# An Antibody Fv Against Dihydrofolate Reductase

The target was dihydrofolate reductase, an enzyme of folate metabolism, from an unclassified member of Candidatus Peregrinibacteria.

Target sequence: MTEKNVYLIVAVDENNGIGKEGKMPWHFKKEMEFFRDTTSETMEFDTKNMVIMGRTTWESIDPKFRPLQDRENVVLTHNPDYNAEGAAVCYSLGEALRKADLDEKIGDIFIIGGAQIYELALPISNGLYLTKIHNSYDCDTVFPDFSEYYTNPPENLGTKEENGTEFSFHFYSRERETF

Starting Fv: VH: EVQLVQSGAEVKKPGASVKVSCKASGYLSSFLLLYWVRQAPGQGLEWIGEIDILDGYTNFNEKFKSRATLTVDTSTSTAYLELSSLRSEDTAVYYCARLFNETYWGQGTLVTVSS VL: DIQMTQSPSSLSASVGDRVTITCKASQNIKKYLAWFQQKPGKAPKGLIRSASRLESGVPSRFSGSGSGTDFTLTISSLQPEDFATYYCQQLKSSPLTFGQGTKVEIK

The site centred on the target helix from Leu93 to Leu102 and the surface around it. All structures and binding outcomes here were computed, and none was measured.

The prefixes H: and L: mark the binder's heavy and light chains, each numbered sequentially; unprefixed residues belong to the target. Each variant was compared with its parent, the best design up to that point.

## Both ends of the helix

The first variant combined H:S30D/D52Y with L:Y32F/L96K. H:Asp52 had hydrogen-bonded to Ser92 and the Gly94 backbone, while L:Tyr32 lay against Leu102 and hydrogen-bonded to Asp103. L:Leu96 grazed Arg98, and H:Ser30 had no stable partner. Modelled binding moved sharply downward, and no reliable complex emerged. Removing hydrogen-bonding groups at both ends of the helix may have contributed, although no mutation was tested alone.

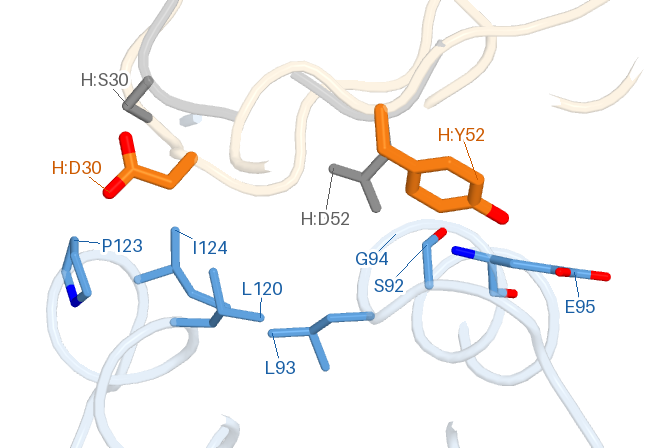
H:D52Y/S30D laid onto the parent's pose near Ser92 and Gly94, with old side chains gray, new ones orange and target residues blue. Only one of the repeated predictions is pictured each time, with dashes for its possible hydrogen bonds; only those that persist from model to model count as bonds in the text.

In H:L33I/E50W/D55Q with L:L91I, the replaced residues had all touched the target: H:Leu33 at Gly94 and Arg98, H:Glu50 through a salt bridge to Arg98, H:Asp55 at Leu120, and L:Leu91 at Leu102. The variant was expected to fall far short of the parent and could not be placed with confidence. Exchanging the partner of Arg98 for a bulky, uncharged tryptophan was one plausible cause among several.

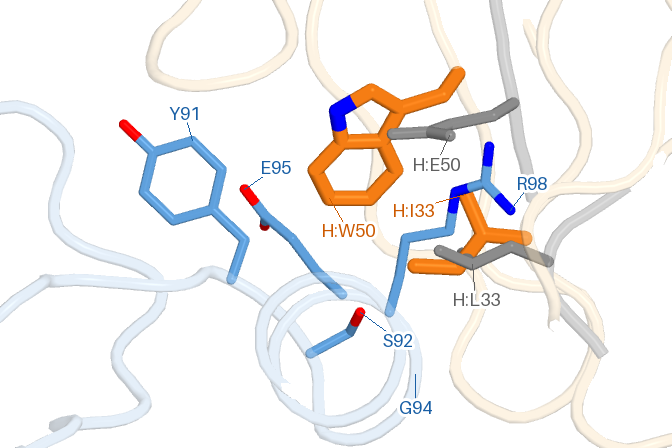
H:L33I/E50W near Gly94, Glu95 and Arg98.

L:S50L replaced a CDR-L2 serine that rested on Leu102 and hydrogen-bonded to its backbone. This appeared to leave predicted affinity much lower, with no dependable binding orientation. Leucine cannot make the hydroxyl's bond, and it was probably too large for so close an approach.

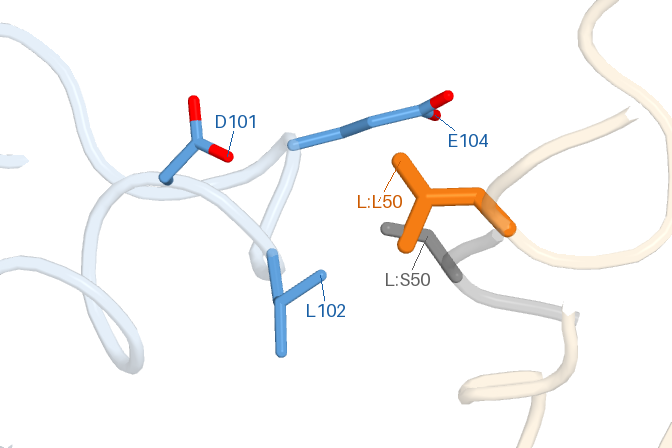
L:S50L beside Asp101, Leu102 and Glu104.

H:S30A with L:Y32R changed the unengaged serine and the tyrosine lying over Leu102 and Asp103. With these mutations, predicted engagement was impaired. H:Ala30 found no partner, L:Arg32 sat near Lys99, and the L:Lys92 backbone lost its hydrogen bond to that lysine. Charge repulsion and the loss of aromatic packing were likely explanations.

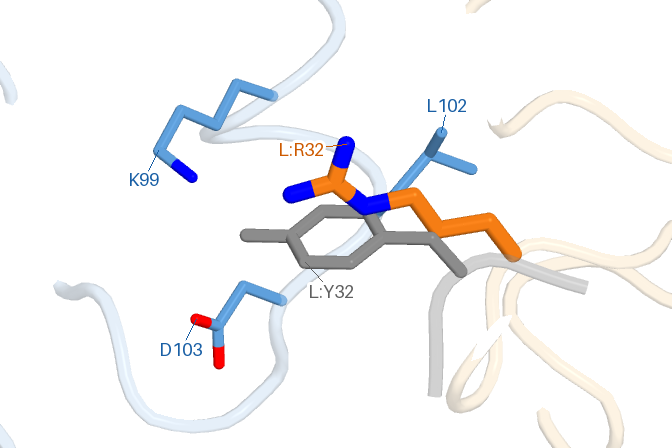
L:Y32R among Lys99, Leu102 and Asp103.

## The helix face and the target's tail

H:S30R/N101K paired another replacement of the serine with one at H:Asn101, whose backbone hydrogen-bonded to Asp101. Per the model, binding moved neither up nor down to any real extent. H:Arg30 bonded to the Thr178 backbone, both new side chains reached Phe179, and the Asp101 bond survived. Contacts between long side chains and a potentially mobile tail may have been worth little.

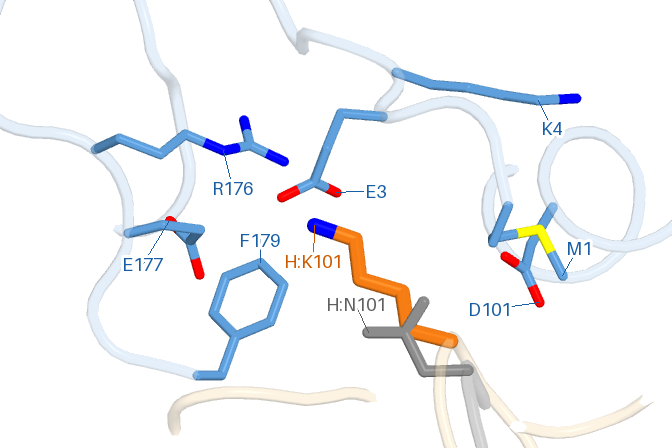
H:N101K near Asp101, Glu177 and Phe179.

H:L33A shortened the CDR-H1 leucine covering Gly94 and Arg98. Given this mutation, the variant was expected to bind far less well than the parent. Alanine made no lasting contact, H:Phe100 left Phe179, and L:Tyr32 lost its bond to Asp103, although H:Val2 and H:Ser30 now met Phe179. Glycine leaves a helix surface open, and leucine probably supplied the bulk to fill that space.

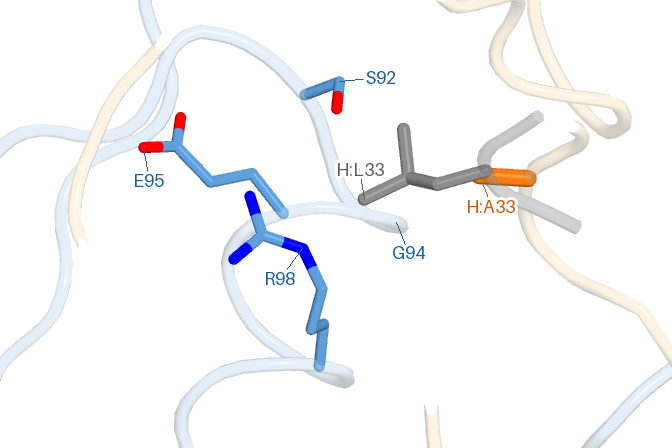
H:L33A opposite Gly94 and Arg98.

L:L96V trimmed the CDR-L3 leucine that only brushed Arg98. Predicted affinity came out lower. Valine did not reach the target, and the L:Lys92 backbone bond to Lys99 disappeared, suggesting that the leucine had helped to position its loop.

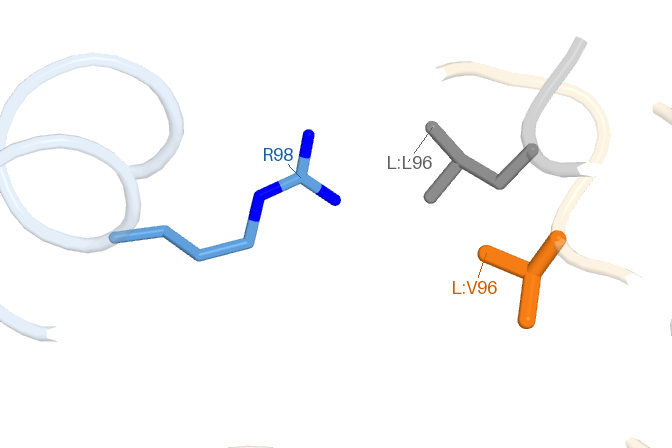
L:L96V near Arg98.

H:Y27K/D52N/F100Y was combined with L:Y32H. H:Tyr27 had no regular contact, H:Asp52 and L:Tyr32 held the helix ends, and H:Phe100 lay against Leu97, Arg98, Asp101 and Phe179. Modelled engagement was severely impaired, leaving no trustworthy structure. The added hydroxyl might have crowded the helix, or asparagine might have accepted hydrogen bonds less well than aspartate, but these effects could not be separated.

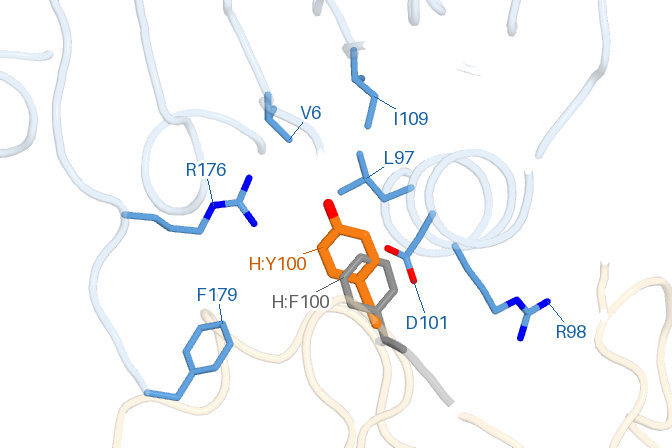
H:F100Y surrounded by Leu97, Arg98, Asp101 and Phe179.

## Around the acidic residues

The next variant joined H:N101S/E102K to L:K92Y/S94T. The backbones of H:Asn101 and L:Lys92 had bonded to Asp101 and Lys99, respectively; H:Glu102 and L:Ser94 had no consistent contacts. Modelled binding moved upward, and this variant became the parent. H:Ser101 kept the Asp101 bond and added one to the Phe179 backbone, while H:Lys102 formed a salt bridge with Glu177. L:Tyr92 lost hold of Lys99, and L:Thr94 just reached Arg98. The charge reversal plausibly suited this acidic patch, though its contribution was not isolated.

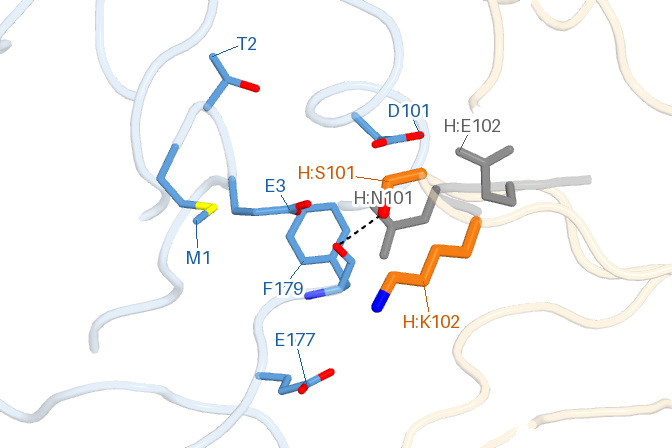
H:N101S/E102K near Glu3, Asp101, Glu177 and Phe179.

L:R49N removed a framework arginine that formed a salt bridge with Asp101. The variant was expected to surpass the parent and was carried forward. L:Asn49 settled against Leu102, H:Ser101 gained a side-chain bond to Asp101, L:Tyr32 bonded to the Lys99 backbone, and H:Val2 met Phe179. The smaller residue may have allowed a closer fit that outweighed the lost ion pair.

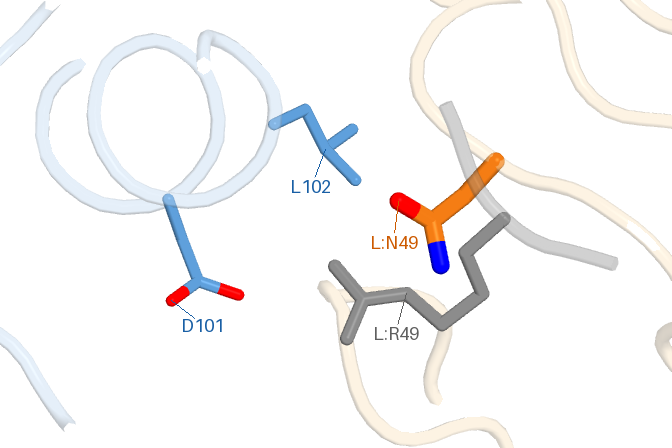
L:R49N beside Asp101 and Leu102.

## Along CDR-L1

L:L33F enlarged a leucine that made no sustained contact with the target. It seemed to leave computed affinity lower. Phenylalanine also stayed clear of the target, but L:Tyr32 lost its Lys99 bond and H:Tyr57 came away from Ser92. The extra bulk may have disturbed the packing beneath the loop.

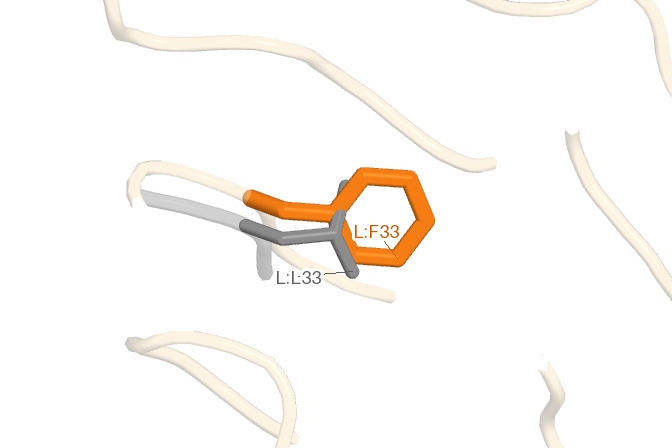
L:L33F, with no target residue close enough to be drawn.

L:K31E reversed the charge of a lysine salt-bridged to Glu104. Predicted engagement was roughly preserved, and the parent was retained. The glutamate found no partner, so the original bridge had probably contributed little, as is common for ion pairs exposed to water.

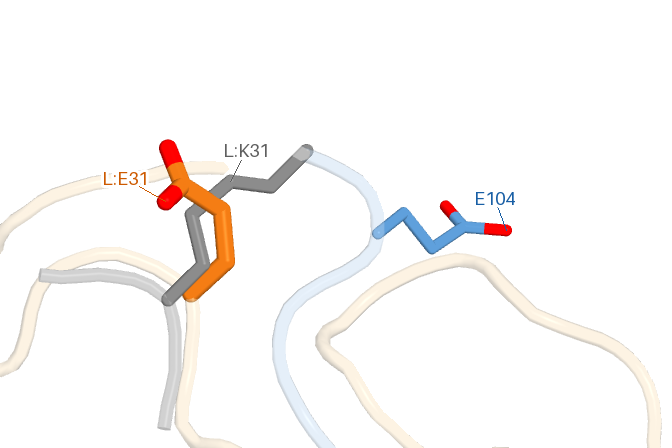
L:K31E near Glu104.

## The heavy-chain loops

H:L99F/Y104P altered CDR-H3, where H:Leu99 contacted Leu102 and H:Tyr104 lightly touched Phe179. Per the model, binding moved downward. H:Phe99 reached both Arg98 and Leu102, and the L:Tyr92 backbone bonded to Lys99. However, proline made no contact, H:Val2 left Phe179, and L:Asn49 left Leu102. Either crowding by the ring or backbone restriction by proline could have shifted the fit.

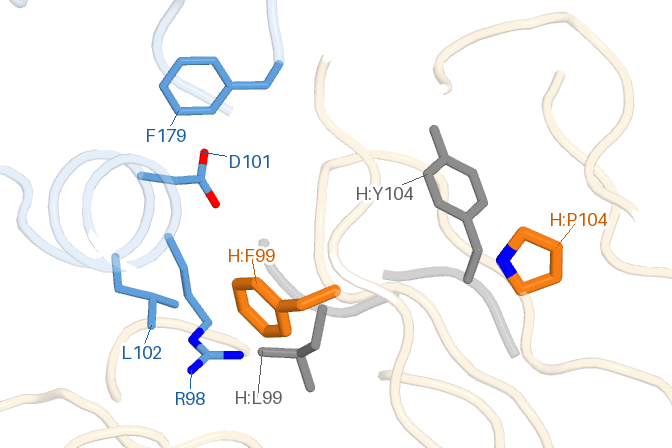
H:L99F/Y104P with Arg98, Asp101, Leu102 and Phe179.

H:F100L replaced the ring resting on Leu97, Arg98 and Asp101. The variant was expected to fall short of the parent. Leucine kept Arg98 and Asp101 but lost Leu97; it and H:Leu32 met Phe179, while H:Val2 withdrew from that residue. The broader ring probably covered the helix more completely.

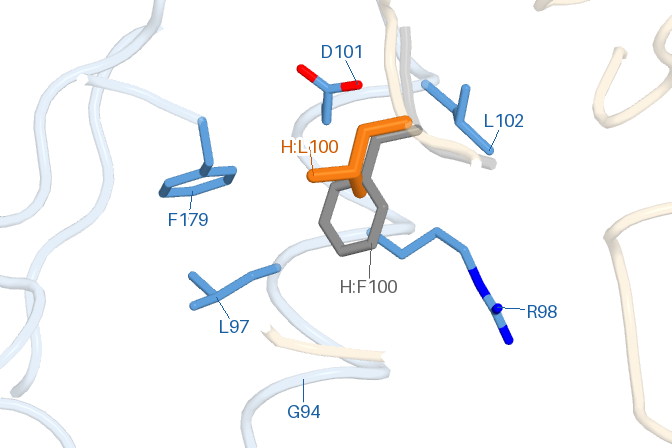
H:F100L against Leu97, Arg98, Asp101 and Phe179.

H:S29F/L32V changed CDR-H1, where H:Ser29 had no persistent contact and H:Leu32 leaned on Leu97. Predicted affinity came out higher, and both mutations were kept. H:Phe29 skimmed Pro123 and Ile124, H:Val32 met Met1 and Gly94, and H:Tyr27 and H:Ser30 gained hydrogen bonds with Glu177. The pair appeared to reseat the loop, though neither mutation could be credited alone.

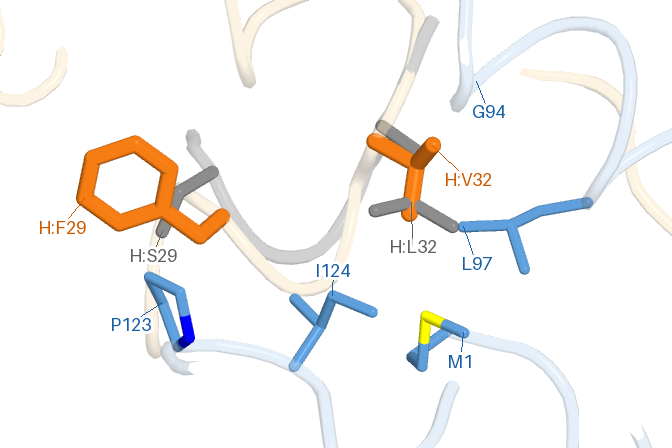
H:L32V/S29F near Met1, Gly94, Leu97, Pro123 and Ile124.

## What the site favors

The best design carried H:S29F/L32V/N101S/E102K and L:R49N/K92Y/S94T. It was predicted to bind far better than the starting Fv, with a confidently modelled interface.

Final Fv: VH: EVQLVQSGAEVKKPGASVKVSCKASGYLFSFVLLYWVRQAPGQGLEWIGEIDILDGYTNFNEKFKSRATLTVDTSTSTAYLELSSLRSEDTAVYYCARLFSKTYWGQGTLVTVSS VL: DIQMTQSPSSLSASVGDRVTITCKASQNIKKYLAWFQQKPGKAPKGLINSASRLESGVPSRFSGSGSGTDFTLTISSLQPEDFATYYCQQLYSTPLTFGQGTKVEIK

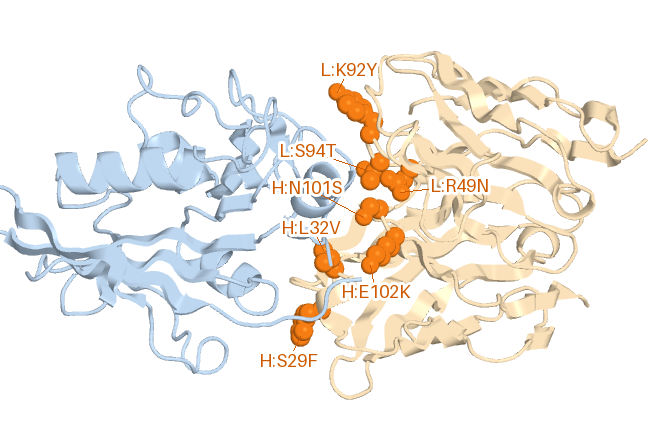
The final complex, with the target pale blue, the binder pale orange and side chains that differ from the start as orange spheres.

The predictions favored substantial hydrophobic cover on the helix, with H:Leu33 over Gly94 and Arg98 and the H:Phe100 ring over Leu97. Beside Leu102, they favored the small hydrogen-bonding L:Ser50, and asparagine over arginine at L:49. H:Glu50 at Arg98, H:Asp52 at Ser92 and Gly94, and L:Tyr32 at Lys99 and Leu102 also appeared worth keeping, although they were changed only in combinations.

At the edges, the favored combinations put a serine at H:101 against Asp101, and a lysine at H:102 that paired with Glu3 in the final model. They also placed H:Phe29 and H:Val32 in a loop that reached Met1 and Glu177. The salt bridge to Glu104 seemed dispensable.

The predictions argued against shrinking H:Leu33, H:Phe100 or L:Leu96, enlarging L:Ser50 or L:Leu33, and, less certainly, placing positive charge beside Lys99. Extra contact with Phe179 did not make up for a poorer fit along the helix.